**Engineer:** The target is a HutD family protein from Oxalobacteraceae, and its site is a patch of strands and neighbouring loops.

The target sequence is: MPRLQRSTGWKNKMNLIAYDDLIAMPWKNGGGITRELACYPPNAHFDDFLWRVSIADIRQSGSFSVFPGIDRVIALLHGDGMQLHFADGVRHPLTIPLQPYHFSGEDALDACLVDGECQDVNLMLRRGVASGGMDVLRIAKKLSNDPHFRLLFSARGHWEVKTASGIIYIIAPHQTLTLTADEGALEVQPMNSDCALVSIHITLLEKSSDANG

The starting design, a 65-residue minibinder, is: LKVEVKNPELQEVGPRQWALPYQDDDGKDYSVMLAGISEAEAEAMRPVSTRIFERVAKQDKEAAQ

The two are predicted to dock like this:
Amino acid sequence: MPRLQRSTGWKNKMNLIAYDDLIAMPWKNGGGITRELACYPPNAHFDDFLWRVSIADIRQSGSFSVFPGIDRVIALLHGDGMQLHFADGVRHPLTIPLQPYHFSGEDALDACLVDGECQDVNLMLRRGVASGGMDVLRIAKKLSNDPHFRLLFSARGHWEVKTASGIIYIIAPHQTLTLTADEGALEVQPMNSDCALVSIHITLLEKSSDANG
Amino acid sequence: LKVEVKNPELQEVGPRQWALPYQDDDGKDYSVMLAGISEAEAEAMRPVSTRIFERVAKQDKEAAQ
């Protein structure tokens, strides 16, 4: 019989994720590495996640994988970035750090590195099932609990996050805080000059017309 | 032999995960959560955590007016 583990009054001790604790998964082609920050449901395979957030190191120019039925948002974190060359002839420079860009997972594209490897944060949302977006905060802000999930990734500096229950998280550079709506509204503020926080918000879309009792 | 006090000691709540609990004069509980650092690094954060607690408790009392 396992021993009963008693709560000490501390909630959400697994909500704060250090960058170095993320599992690095090399791409099959050797052109990069992906570190998953979170997915839903937990431990979902790439075929059945509803949403997924990851950080990618892009080490070689090459094609992106195609994800039918998935909406994507990416933002450059480090490096000089890449030119995205879409099969329909559209080109998009992902070269300004922390500027989110939305595209469809069906869109075939080649990424051409500008100068050396770069790193991005990537949000994937199953279309019609999950919605959301990515914002970048540089100053204090109060965040509502309207989204079902939030991920707060410090791109630069230390960030203080106070929950409605009185828990205060200090997010160090490259750490991620994950939260659900249960935590209530959040008070977020930078602890240093020149801070940047990537704020990801995600809501599951309900099919309320099909509520079988 | 360690003794618990009103400002509880740094608690390890997971691998490289720490909590500094604090209870204000009105009995309201606060906690600063830290991750990805050693015990010594987390202890070095104690003065910062104390300043955070004092500021937050003051702000909470002002907001309740």

How do they meet?

**Analyst:** Every structure and outcome here is a prediction, with no measurement behind it. Ser31 and Met33, on the binder's third strand, form backbone hydrogen bonds with target Gly166, Ile168 and Ile170. That strand and the binder's helix cover the two isoleucines, while binder Arg16, Arg55 and Asp60 form salt bridges.

**Engineer:** What happens when the binder takes Ala19 to Val and Ile52 to Ala?

**Analyst:** Predicted affinity decreases sharply, and no reliable pose remains. Ala19, on the second strand, has no steady contact, but helix residue Ile52 rests against target Ile168 and Ile170. Alanine probably leaves them poorly covered. The starting design stays the running best.

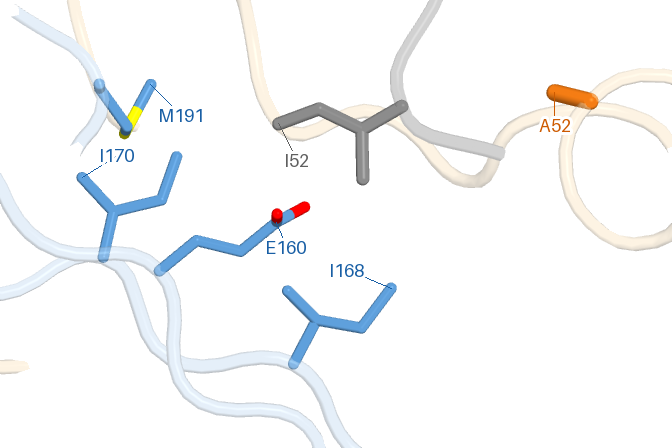
Ile52 to Ala is overlaid on the earlier pose near target Ile168 and Ile170, with the old side chain gray, the new orange and the target blue. Here and below, any dashes link polar atoms that lie close in one sampled model; the text goes by what most predictions agree on, which may be fewer bonds.

**Engineer:** And Ala35 to Met with Ile52 to Thr?

**Analyst:** A large predicted loss. Met35 keeps alanine's contact with target Leu16 and its backbone bond to target Gln175. Thr52 touches target Glu160 and Ile168 but loses Ile170, suggesting that a smaller, more polar residue suits this patch poorly.

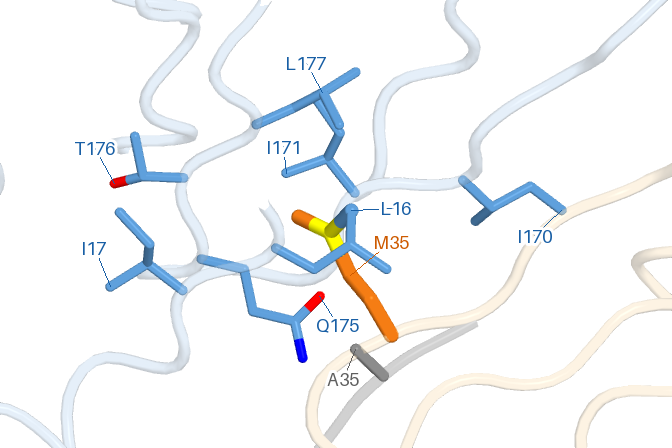
Ala35 to Met is shown with target Leu16 and Gln175.

**Engineer:** What about Arg55 to Gln and Val56 to Asp?

**Analyst:** The design is predicted to bind far worse and cannot be placed with confidence. Glutamine lacks the charge that pairs Arg55 with target Glu160, and aspartate puts a charge where Val56 meets target Lys162 and Ile168. Either helix replacement could be responsible.

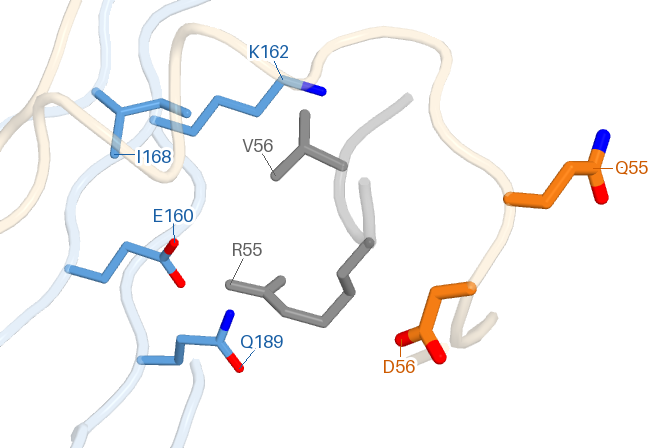
Arg55 to Gln and Val56 to Asp are overlaid on the earlier pose near target Glu160, Lys162 and Ile168.

**Engineer:** Tyr30 to Asn with Ser31 to Glu?

**Analyst:** Predicted affinity is much lower, with no dependable pose. Originally, Tyr30 grazes target Gly166 and Ser31 bonds to the target's backbone. Asparagine favors strands less than tyrosine and glutamate adds charge, so strand pairing may suffer.

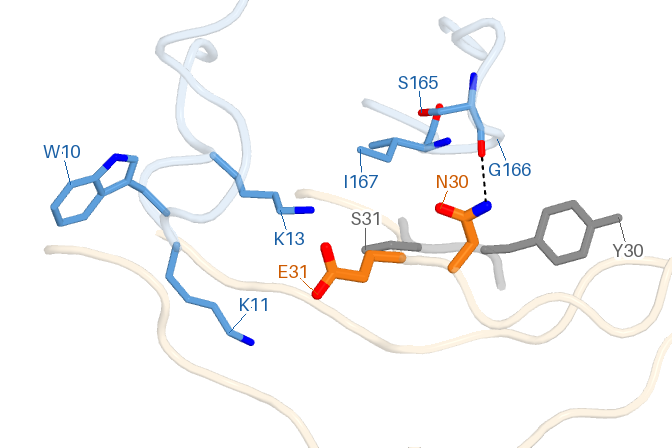
Tyr30 to Asn and Ser31 to Glu appear near target Trp10 and Gly166.

**Engineer:** How do Val48 to Pro and Ile52 to Val fare?

**Analyst:** By the model, binding is far less likely, and the pose is uncertain. Val48 only brushes target Met191, but proline can disrupt a helix. Valine at 52 also offers less carbon to cover the target's isoleucines.

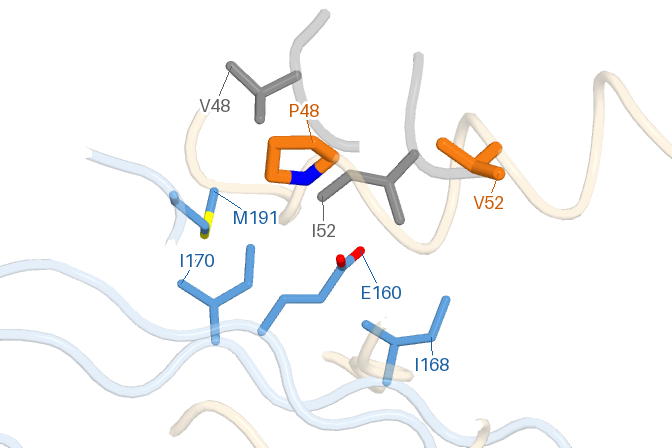
Val48 to Pro and Ile52 to Val are overlaid on the earlier pose near target Ile168, Ile170 and Met191.

**Engineer:** Val32 to Leu and Ala35 to Tyr?

**Analyst:** Predicted affinity decreases steeply, leaving no trustworthy pose. In the running best, Val32 fits against target Ile168 and Ile170, and Ala35 against target Leu16. The larger side chains may crowd the paired strands.

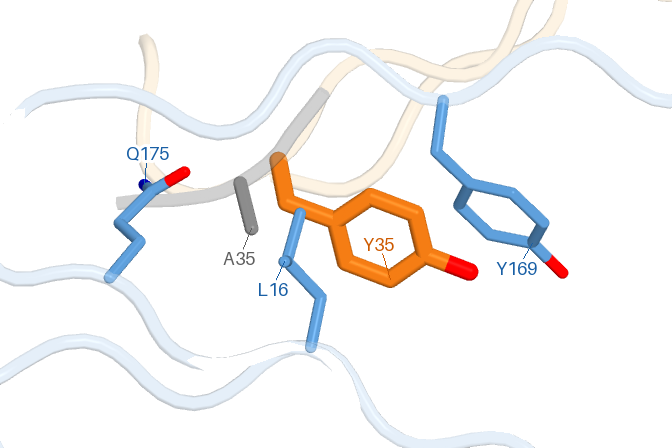
Ala35 to Tyr is shown with target Leu16, Tyr169 and Gln175.

**Engineer:** What about Pro21 to Leu and Asp60 to Trp?

**Analyst:** Predicted affinity increases, making this the running best. Position 60 trades its salt bridge with target Lys162 for a light touch on target Ala164, and binder Gln59 now hydrogen-bonds to that lysine. Position 21 has no steady contact either way, though leucine may regularize the second strand by restoring a backbone hydrogen-bond donor. The step does not separate the two effects.

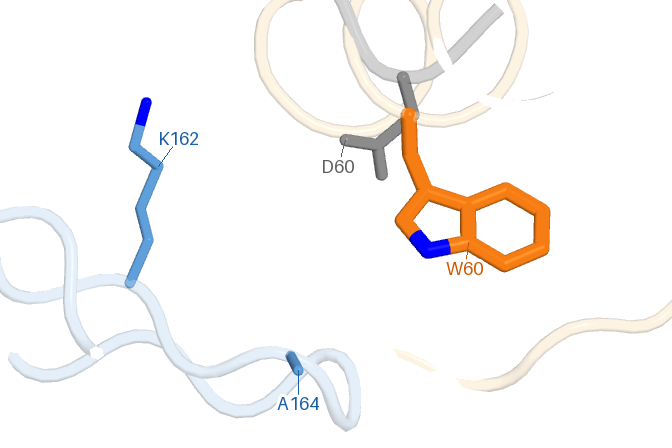
Asp60 to Trp appears beside target Lys162 and Ala164.

**Engineer:** And Leu20 to Phe with Phe53 to Leu?

**Analyst:** A predicted gain, so both join the running best. Neither position holds a target contact before or after. Elsewhere, binder Lys28 gains a hydrogen bond to the backbone of target Ser165, and binder Met45 settles against target Ile170. Repacking between the binder's sheet and helix may be the cause.

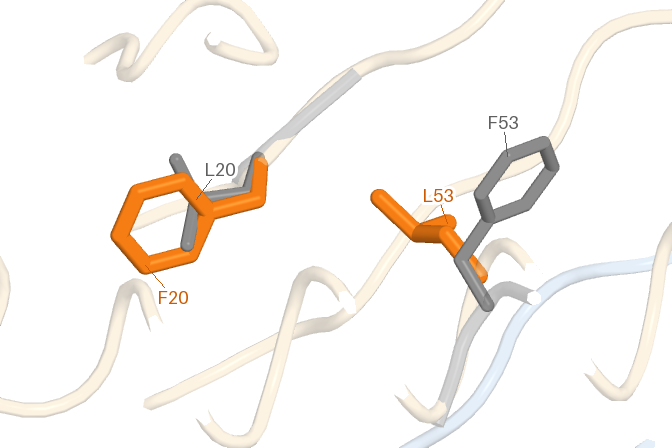
Leu20 to Phe and Phe53 to Leu are shown with no target residue close enough to draw.

**Engineer:** Glu12 to Gln and Ser31 to Ala?

**Analyst:** Predicted affinity is about unchanged, so neither is kept. Position 12, on the first strand, stays out of steady contact. Ala31 retains both backbone bonds, which need no serine hydroxyl, and adds contact with target Trp10 without evident benefit.

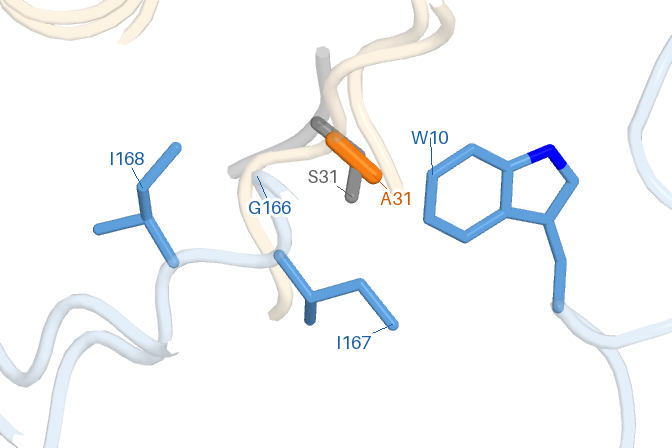
Ser31 to Ala appears with target Trp10, Gly166 and Ile168.

**Engineer:** What if Glu12 to Gln comes with Ser49 to Ala?

**Analyst:** It is predicted to bind about equally well, and the running best stands. Gln12 again makes no lasting contact. The pose shifts and helix position 49 loses its faint touch on target Ile170, which apparently matters little.

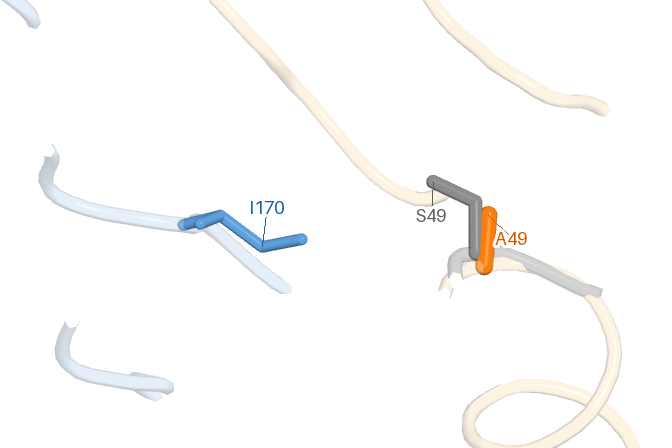
Ser49 to Ala is shown near target Ile170.

**Engineer:** Glu9 to Arg with Tyr30 to Met?

**Analyst:** There is no clear predicted gain or loss, and neither carries forward. Position 9 stays off the target, and Met30 grazes target Gly166 as tyrosine does. In a shifted pose, binder Trp60 lies against target Ser165 and Gly166, perhaps offsetting the loss of binder Lys28's hydrogen bond.

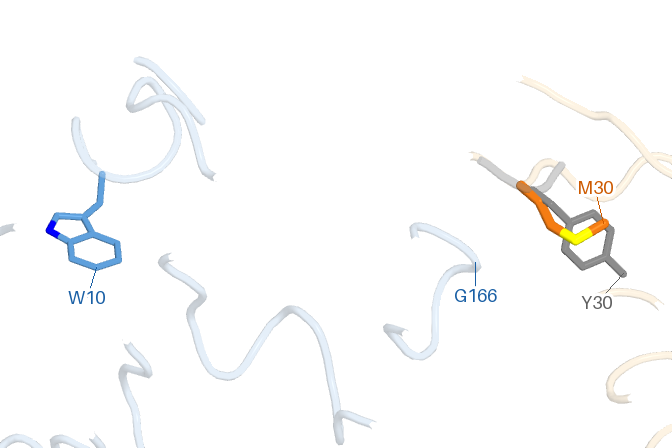
Tyr30 to Met appears near target Trp10 and Gly166.

**Engineer:** How about Glu9 to Trp and Leu21 to Ile?

**Analyst:** Predicted affinity is lower. Trp9 newly reaches target Pro2, while position 21 still has no steady contact. Binder Ser31 loses its backbone bond to target Gly166, and the new contact may not make up for that frayed pairing.

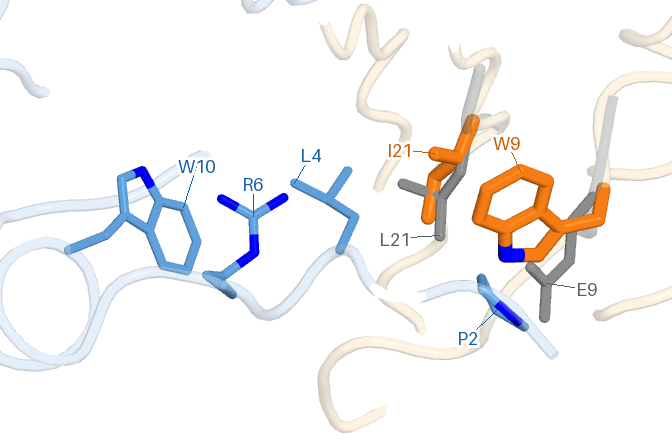
Glu9 to Trp and Leu21 to Ile are shown with target Pro2, Leu4, Arg6 and Trp10.

**Engineer:** Val32 to Ile and Ser49 to Val?

**Analyst:** The predicted loss is large. Position 32 still meets target Ile168 and Ile170, and position 49 still skims the latter. However, binder Lys28 and Ser31 lose their bonds to target Ser165 and Gly166, so the added bulk may pry that end of the strand away.

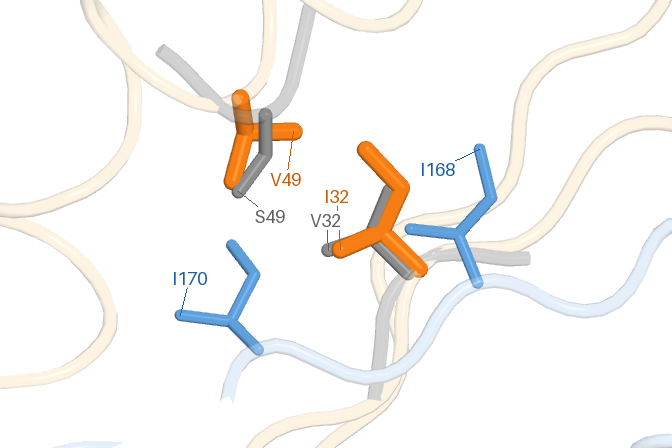
Val32 to Ile and Ser49 to Val appear with target Ile168 and Ile170.

**Engineer:** What do Val56 to Ile and Gln59 to Ser do?

**Analyst:** Predicted affinity decreases greatly. Ile56 keeps valine's contacts with target Lys162 and Ile168, but the short Ser59 loses glutamine's hydrogen bond to that lysine. Binder Val32 also comes off target Ile168. Both losses plausibly contribute.

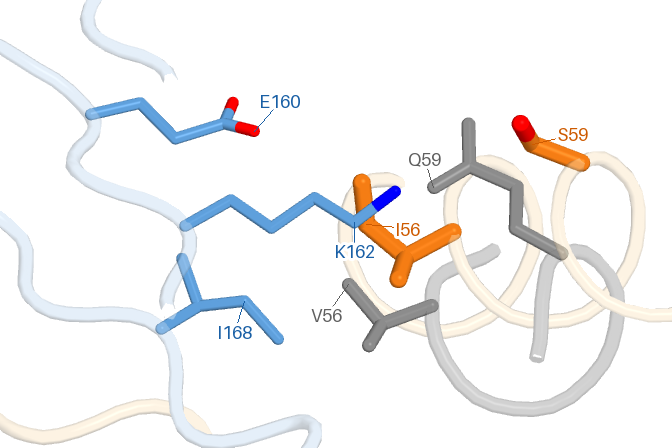
Val56 to Ile and Gln59 to Ser are shown with target Glu160, Lys162 and Ile168.

**Engineer:** Leu34 to Lys with Gln59 to Leu?

**Analyst:** The model makes binding much less likely and finds no convincing pose. Lysine brings charge to where Leu34 covers target Ile170, and leucine cannot reproduce Gln59's hydrogen bond to target Lys162. Each seems mismatched to its partner.

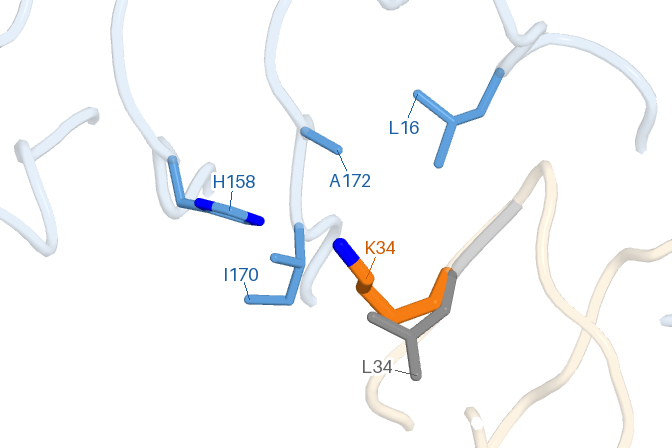
Leu34 to Lys appears near target Leu16, His158 and Ile170.

**Engineer:** And Arg16 to His with Ile52 to Lys?

**Analyst:** Predicted affinity is far lower, with the pose unresolved. Histidine, shorter and mostly neutral, is unlikely to keep the loop's salt bridge with target Asp21. Ile52 contacts target Glu160, Ile168 and Ile170 in the running best; lysine might suit the glutamate, but probably not the isoleucines.

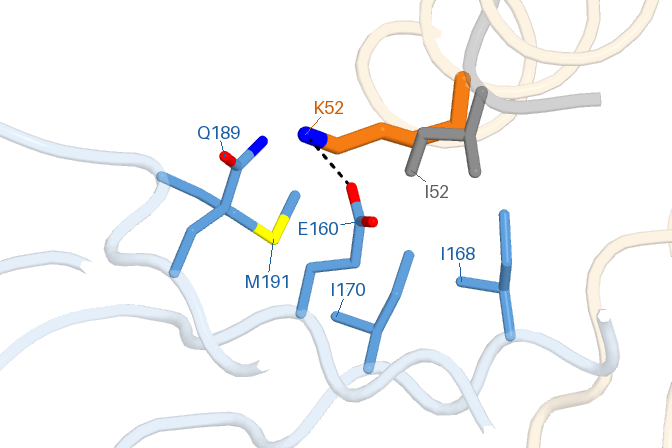
Ile52 to Lys is shown with target Glu160, Ile168 and Ile170.

**Engineer:** Ser31 to Leu and Met33 to Phe?

**Analyst:** This design is predicted to bind worse. Phe33 keeps methionine's backbone bonds and contact with target Tyr169, adding target Trp10 and Ile167. But the pose shifts, Leu31 lacks the bond to target Gly166, and binder Lys28 releases target Ser165. The extra packing seems not to compensate.

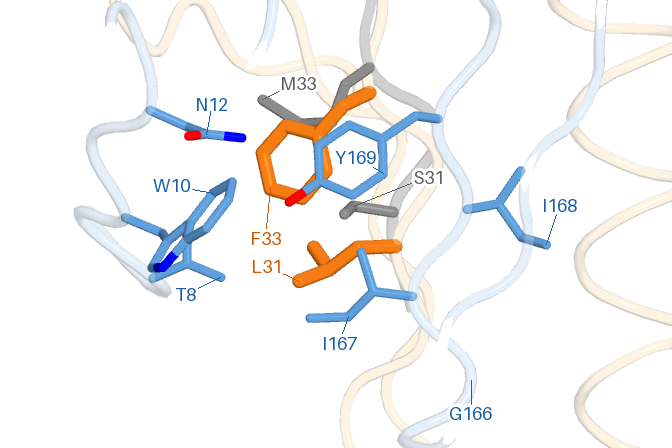
Ser31 to Leu and Met33 to Phe appear with target Trp10, Gly166, Ile167 and Tyr169.

**Engineer:** What about Ser31 to Phe and Ile52 to Lys?

**Analyst:** A large predicted loss, without a credible pose. Phenylalanine may crowd the place where Ser31 pairs with target Gly166 and Ile168, while lysine again replaces a hydrophobic contact with a charge. Their shares cannot be separated.

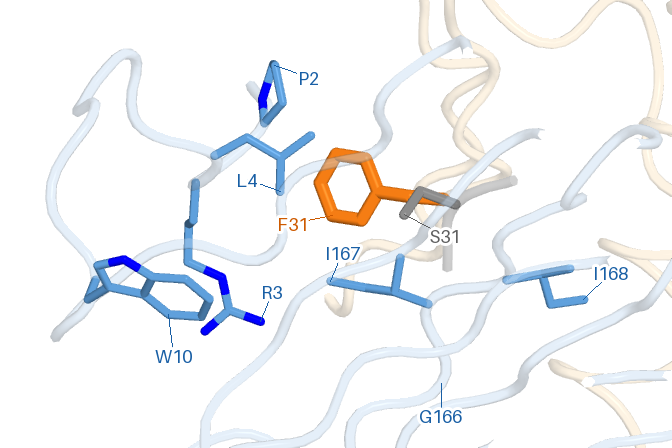
Ser31 to Phe is shown near target Trp10, Gly166 and Ile168.

**Engineer:** Which design is best overall?

**Analyst:** The one carrying Leu20 to Phe, Pro21 to Leu, Phe53 to Leu and Asp60 to Trp. It is predicted to bind far better than the start, although none of these four residues makes substantial target contact.

Its sequence is: LKVEVKNPELQEVGPRQWAFLYQDDDGKDYSVMLAGISEAEAEAMRPVSTRILERVAKQWKEAAQ

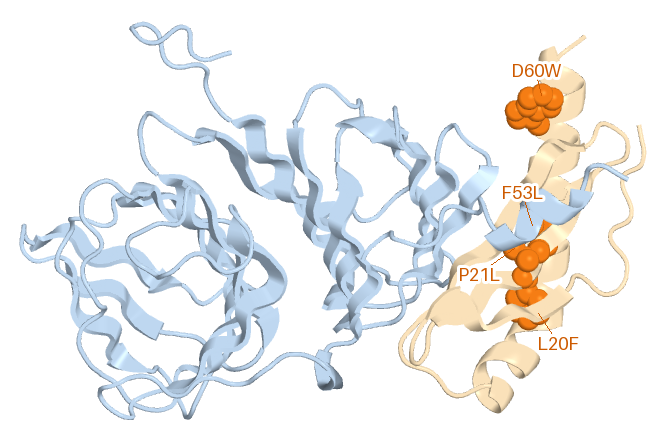
The final complex shows the target in pale blue and the binder in pale orange, with side chains that differ from the start as orange spheres.

**Engineer:** What does this target want from a binder?

**Analyst:** The predictions favor a strand paired, through binder positions 31 and 33, with the backbone of target Gly166, Ile168 and Ile170, with a small serine or alanine at 31. Hydrophobic binder residues Val32, Leu34, Met45, Ile52 and Val56 cover the two isoleucines, while Met33 meets target Tyr169 and Ala35 meets target Leu16. Around them, long polar side chains fit: binder Arg16, Lys28, Arg55 and Gln59 reach target Asp21, Ser165, Glu160 and Lys162, respectively.

The predictions disfavor shrinking Ile52, putting charge on the hydrophobic patch, enlarging positions 31, 32 or 56, and trading hydrogen bonds for extra packing. Because replacements come in pairs, these are inferences. The favored approach preserves the central contacts and varies the residues behind and beside them.